# Shaping a nanobody for 5-formyltetrahydrofolate cyclo-ligase

The target is 5-formyltetrahydrofolate cyclo-ligase, a folate-metabolism enzyme, from an unclassified Bacillota bacterium. The site spans helices, strands and loops, mixing nonpolar side chains with charged ones and exposed backbone. The binder is a 124-residue nanobody with three binding loops, CDR1 to CDR3.

Target sequence: MEKKLLRKKHIFMRNQLPYKLVCDLSDEITEKFIESDLYKQSKELFIYVGVKNEVNTLTIIEHALKDDRKVAVPKTYNRGIMKFFYIDSLEELVLGNFGLLEPTNILTEAISNQQSLFLVPGIVFDKAKNRIGYGAGFYDNYLRNHLYHKSIALAYESQIEEEIPATSNDVAMNLIITEKNIYK

Starting nanobody: QVQLVESGGGLVQTGDSLRLSCAASGRTSSIYLMGWFRQAPGKERELVAAILGRNGSTYYADFAKGRFTISRDNAKNMLYLRMSSLKPEDTAVYYCAAEILSVNVGIPEAYDYWGQGTQVTVSS

Folding the sequences together gives this model.
């Protein structure tokens, strides 16, 4: 199945999830993430702010800030460009395009290092940890161009396919955490 | 633990302006995001505008851009919606809502507290 069709299928399926279920599944995924070795070994999180029916990440952000980790949140620009900026609290985020919480440009840009861990959004994943995103290539382009890009995907089990198409331009995840499984 | 009470609705004519108010009381320091929603008869509740707590960052639905202004007075615990150039399509019950911690400004189910609503009717 082509990427476009998989994207459309999975966006439709995710949009059908009741919000209460999204919250419950997000809590389960959060618990697994916080207990994971990759989280415990990290000192800096590069983490998206989940919107709509994406896995909710606000609790993870608050936990990591209280747990003496640096937290960086992305801002997107034209032509597939994305940058991450350090925050000290959720109050430093503003409402940007499409109602997304984003950092302002006045914050310090974060550059990943050996202690960095990325939390990466996506629409569909497979058991080999390939990812299909929203089609603009923000994360694939970013991760490909940064030396330190160790990454975890947070996903619902329903977003896991047996196999999805992947090209040499796509970057696979190091780990996928769902409410039911951890795919290594 | 948070109570929201809307006021300022009423019957107005096309082209008029109207300001809605929402008084917040209780544990208001925990509020991360506030918003206005509206519900026309037979339709689902939809976002009008939202505002972040302390930094005042705002977001508007497309139909509201250029005509409506959301604002907040933190000292008085008041949320406002100034509506101008009103149209019959703006006829609805308008609700004030608040989120303690959430990821989505446009999902009504994400908001923890709601007012009882105030009716706005715009005549032709």

Numbering runs sequentially along each chain, without an antibody scheme, and edits always refer to the binder. All structures and binding outcomes here are computed, and none has been measured.

## CDR2 and its neighboring loops

Is predicted binding diminished in the L52Y, R54K, V103D variant? Binder Leu52 rests on target Val94, Leu95 and Leu101, Arg54 forms a salt bridge with target Glu91, and Val103 touches target Val51.

Result: Yes, greatly diminished, and the starting design remains the current lead. No reliable binding pose emerges. A bulky ring at 52 or a partly buried charge at 103 could be responsible, but the edits cannot be separated.

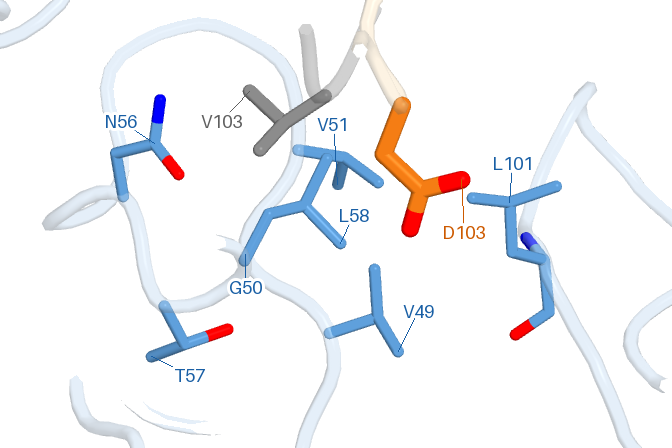
V103D laid onto the starting pose near target Val49, Val51 and Leu58, with the old side chain gray, the new one orange and target residues blue. These views use one predicted model apiece and draw its polar contacts as dashes; the text goes by what most predictions agree on, which may be fewer bonds.

Do A50S and V105Y compromise predicted binding? Binder Ala50 only grazes target Leu95, while Val105 packs against it.

Result: Yes, severely. The variant has no dependable placement on the target. Serine adds polarity beside the leucine and tyrosine adds bulk, and either might spoil the fit.

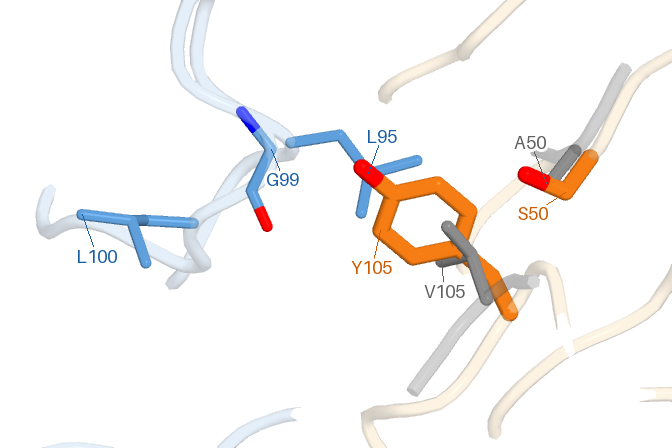
V105Y and A50S with target Leu95, Gly99 and Leu100.

Can the Y59S variant out-bind the current lead in the model? Binder Tyr59 lies across target Leu95, Phe98 and Gly99.

Result: No, it falls far short, and its pose is uncertain. This lone edit suggests that the broad ring matters, since serine keeps a hydroxyl but cannot cover that nonpolar patch.

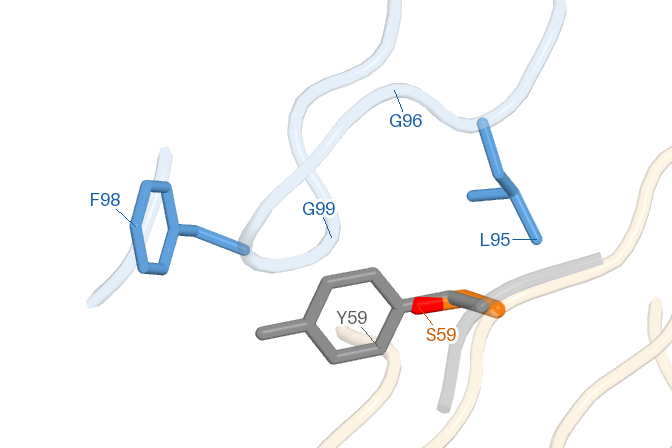
Y59S with target Leu95, Gly96, Phe98 and Gly99.

How does S57T affect computed affinity? Binder Ser57 touches target Val94 and hydrogen-bonds to the backbone of Leu95.

Result: Affinity is predicted to decrease sharply, with no convincing pose. Threonine adds only a methyl group, so the space may be tight, or the branch may turn the hydroxyl away from its partner.

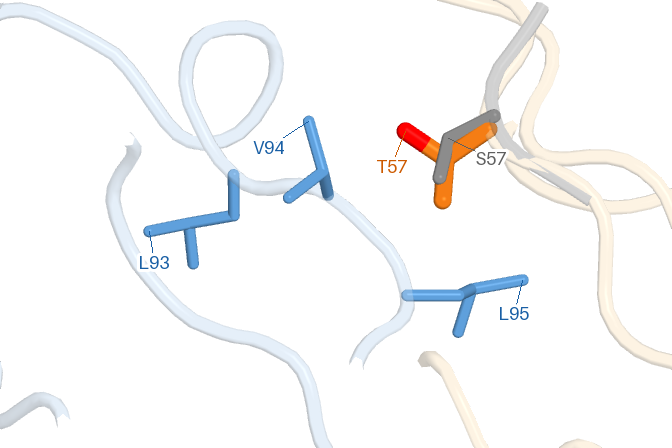
S57T laid onto the starting pose beside target Leu93, Val94 and Leu95.

What do Y32I and N55Y do to predicted affinity? Binder Tyr32, in CDR1, hydrogen-bonds to the backbone of target Leu90 and packs against target Leu90 and Leu101. Binder Asn55 bonds to the backbone of target Glu91 and Leu93.

Result: They lower it greatly, and the model cannot place the variant with confidence. Both edits replace hydrogen-bonding side chains, so neither can be blamed alone.

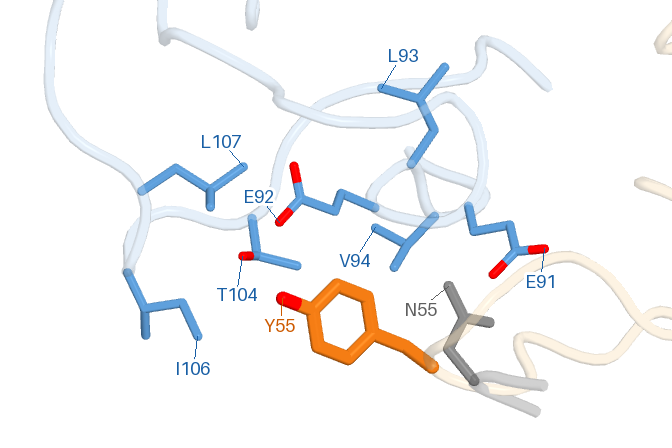
N55Y with target Glu91, Glu92, Leu93 and Val94.

## The target's glutamates and helical residues

Is predicted binding diminished in the N55L, I100R variant? Binder Asn55 makes those two backbone bonds, while Ile100 has no consistent contact with the target.

Result: No, it is enhanced, and this variant becomes the current lead. Binder Arg100 forms a salt bridge with target Glu62, while Leu55 only brushes target Glu91. Binder Arg54 trades its Glu91 salt bridge for a backbone hydrogen bond, and Leu52 leaves target Val94 and Leu95. The new charge pair may outweigh these losses, though it is not tested alone.

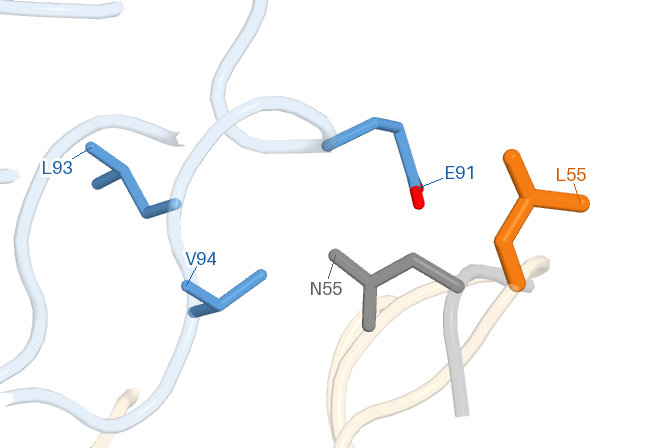
N55L with target Glu91, Leu93 and Val94.

Do R54K, E109G and A110V compromise predicted binding? Binder Arg54 touches and hydrogen-bonds to target Glu91, while Glu109 and Ala110 both rest on target Tyr19.

Result: Yes, badly, and no trustworthy pose remains. Lysine preserves the charge at 54, so suspicion leans toward the loose glycine and bulkier valine beside Tyr19, but no edit is isolated.

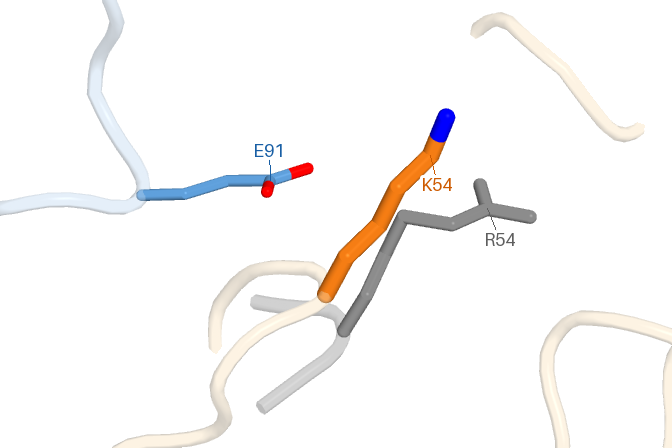
R54K beside target Glu91.

Can the Y32T variant out-bind the current lead in the model? Binder Tyr32 packs against target Leu90 and bonds to its backbone.

Result: No, it falls well short, without a settled pose. Threonine is probably too short to reach that backbone or replace the ring's packing, an explanation that also fits the earlier isoleucine.

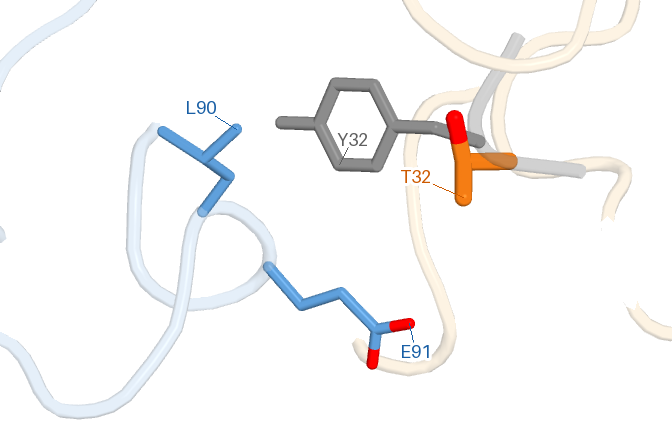
Y32T with target Leu90 and Glu91.

How does L101A affect computed affinity? The binder's Leu101 sits against the helix carrying target Leu58 and Glu62.

Result: Predicted affinity decreases steeply, and the pose becomes unreliable. Trimming leucine to a methyl group likely leaves a gap against the helix.

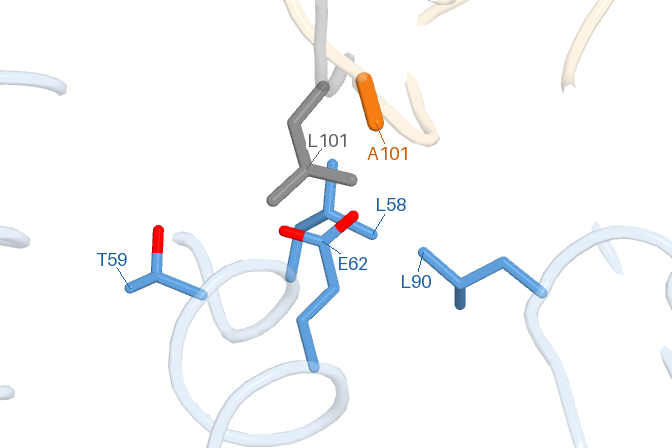
L101A with target Leu58, Thr59, Glu62 and Leu90.

What does I107N do to predicted affinity? In the current lead, binder Ile107 leans on target Tyr19.

Result: It lowers it substantially, with no clear placement on the target. Polar asparagine may be a poor partner for the ring, or the isoleucine may help hold CDR3 in shape.

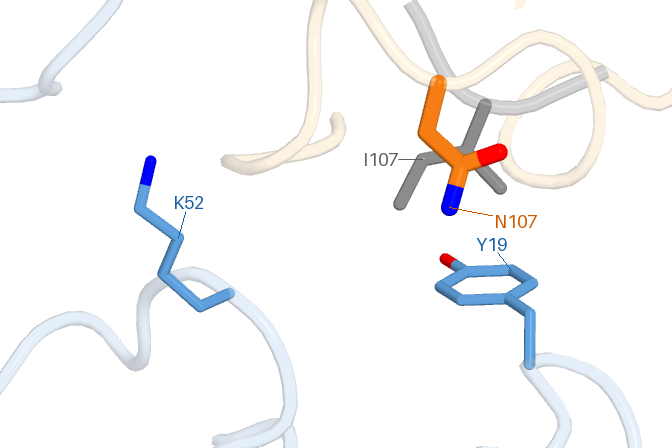
I107N with target Tyr19 and Lys52.

## CDR2 around target Glu91

Is predicted binding diminished in the R54Y variant? Binder Arg54 packs against target Glu91 and makes a backbone hydrogen bond with it.

Result: Yes, strongly diminished. Tyr54 keeps both interactions, so the contacts do not explain the drop. A positive charge near the glutamate may help even without a direct salt bridge.

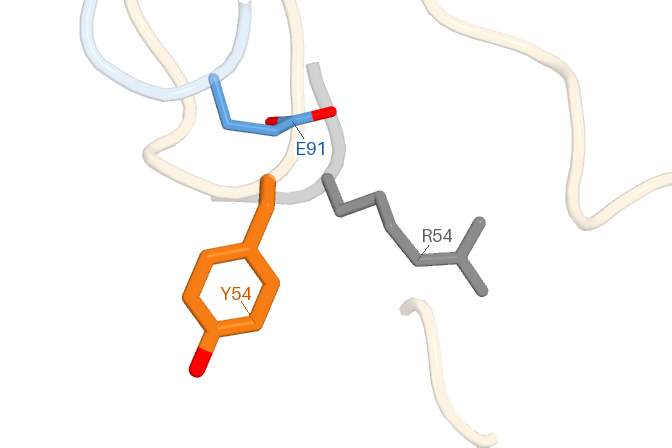
R54Y beside target Glu91.

Do G53W, R54K and L55N compromise predicted binding? Binder Gly53 and Leu55 only skim target Glu91, while Arg54 touches it and shares the backbone bond.

Result: They don't; they strengthen it, and the variant becomes the current lead. The pose shifts. Binder Lys54 forms a salt bridge with target Glu91, and the restored Asn55 bonds to the backbone of target Glu91 and Leu93. Trp53 makes no lasting contact.

Binder Leu52 regains target Val94 and Leu95, and Tyr32 regains target Leu101. However, binder Arg100 loses target Glu62, and Val103 loses target Val49. A better-seated CDR2 may explain the gain, though the edits share the credit. Evidently lysine at 54, present in two earlier setbacks, can be accommodated.

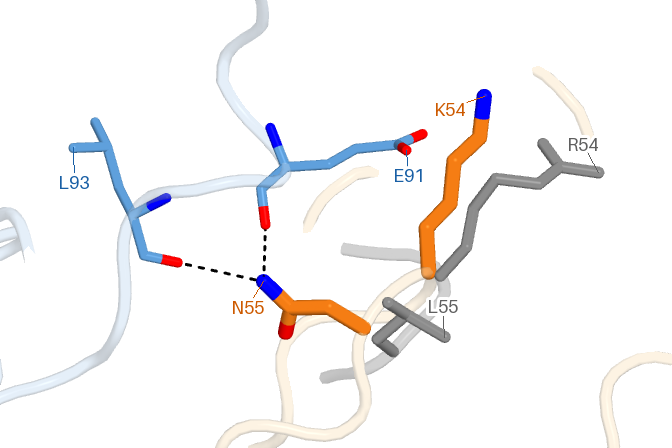
L55N and R54K with target Glu91 and Leu93.

## Target Leu95 and Leu58

Can the Y59T, V105I variant out-bind the current lead in the model? Binder Tyr59 covers target Leu95, Phe98 and Gly99, and Val105 touches that same Leu95.

Result: No, it falls far behind. Binder Thr59 reaches only target Leu95. Ile105 touches target Leu95 and Gly99, and binder Asn104 gains contact with target Tyr19. Losing the ring over Phe98 is the likelier cause, given Y59S, although V105I is not tested separately.

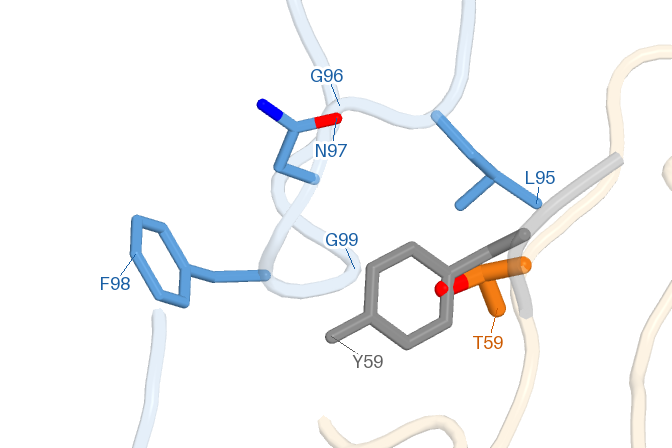
Y59T with target Leu95, Gly96, Phe98 and Gly99.

How does V103S affect computed affinity? Binder Val103 now lies against target Leu58 and Leu101.

Result: Predicted affinity increases, making this variant the current lead. Ser103 gives up target Leu101 but keeps Leu58 and hydrogen-bonds to the backbone of target Gly50. A small, neutral hydroxyl seems to suit this spot, satisfying a backbone group without the charge that aspartate brought.

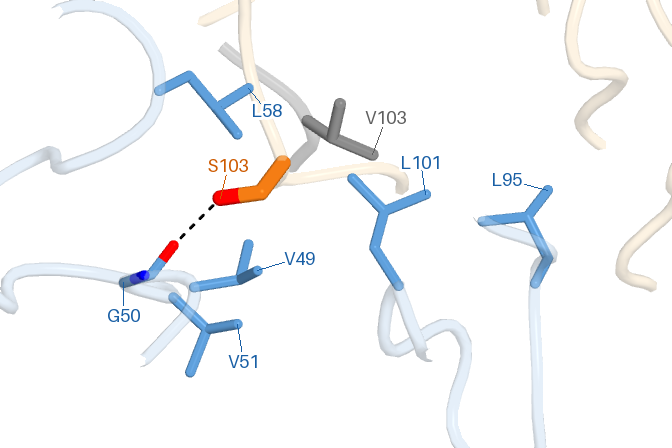
V103S with target Val49, Gly50, Leu58 and Leu101.

What does A50V do to predicted affinity? Binder Ala50 makes only glancing contact with target Leu95.

Result: It raises it, and the edit is kept. Val50 still hardly touches Leu95. Elsewhere, binder Arg100 recovers its salt bridge with target Glu62, Tyr32 loses target Leu101, and Ser102 and Asn104 lose hydrogen bonds to target Tyr19. The local contact does not explain the gain; valine may act indirectly by adjusting the binder's loops.

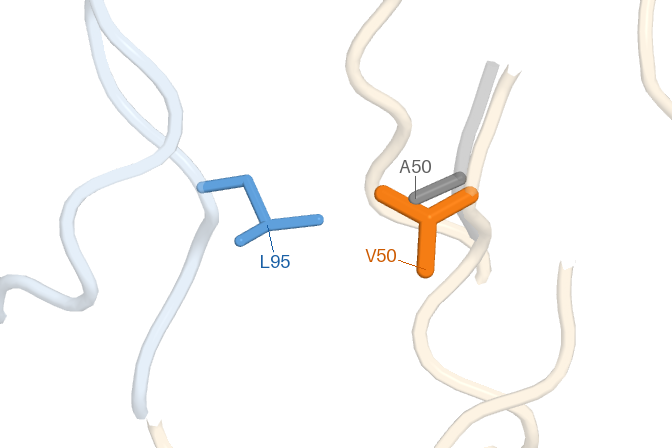
A50V beside target Leu95.

## What the target wants from a binder

The best design overall carries A50V, G53W, R54K, I100R and V103S, with Asn55 back in place. It is predicted to bind far better than the start, through a confidently modelled interface.

Final nanobody: QVQLVESGGGLVQTGDSLRLSCAASGRTSSIYLMGWFRQAPGKERELVAVILWKNGSTYYADFAKGRFTISRDNAKNMLYLRMSSLKPEDTAVYYCAAERLSSNVGIPEAYDYWGQGTQVTVSS

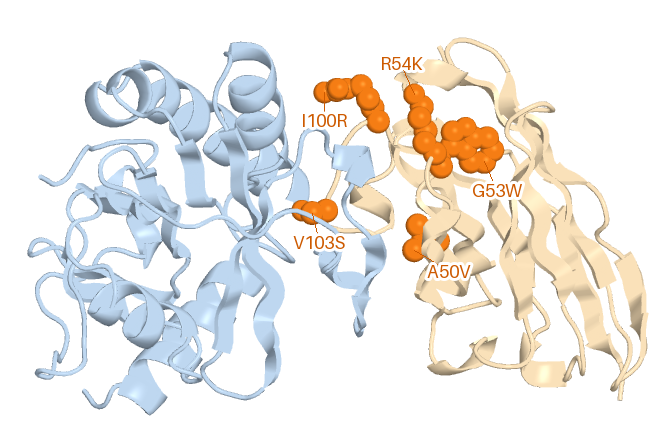
The whole final complex, with the target pale blue, the binder pale orange and side chains that differ from the start as orange spheres.

The predictions favor broad rings at binder positions 32 and 59: tyrosine against target Leu90, and tyrosine across target Leu95, Phe98 and Gly99. They also favor leucine at binder 101 against the target's Leu58 helix, and keeping Ile107, although it has no steady final contact. Valine at 50 helps, apparently indirectly.

Small polar side chains suit the exposed target backbone, with binder Ser57 bonding to Leu95 and Ser103 to Gly50. Binder Asn55 does likewise at target Glu91 and Leu93, though one improved variant manages without it. Positive charges at binder 54 and 100 complement target Glu91 and Glu62.

Binder Leu52 and Val105 complete the packing around target Leu95, while Asn104, Glu109 and Ala110 meet target Tyr19. These positions are changed only in combination or not at all, so their needs are less certain, as is the value of Trp53.

The predictions argue against shrinking binder residues 32, 59 or 101, branching the serine at 57, making 107 polar, or replacing the positive charge at 54 with an aromatic ring.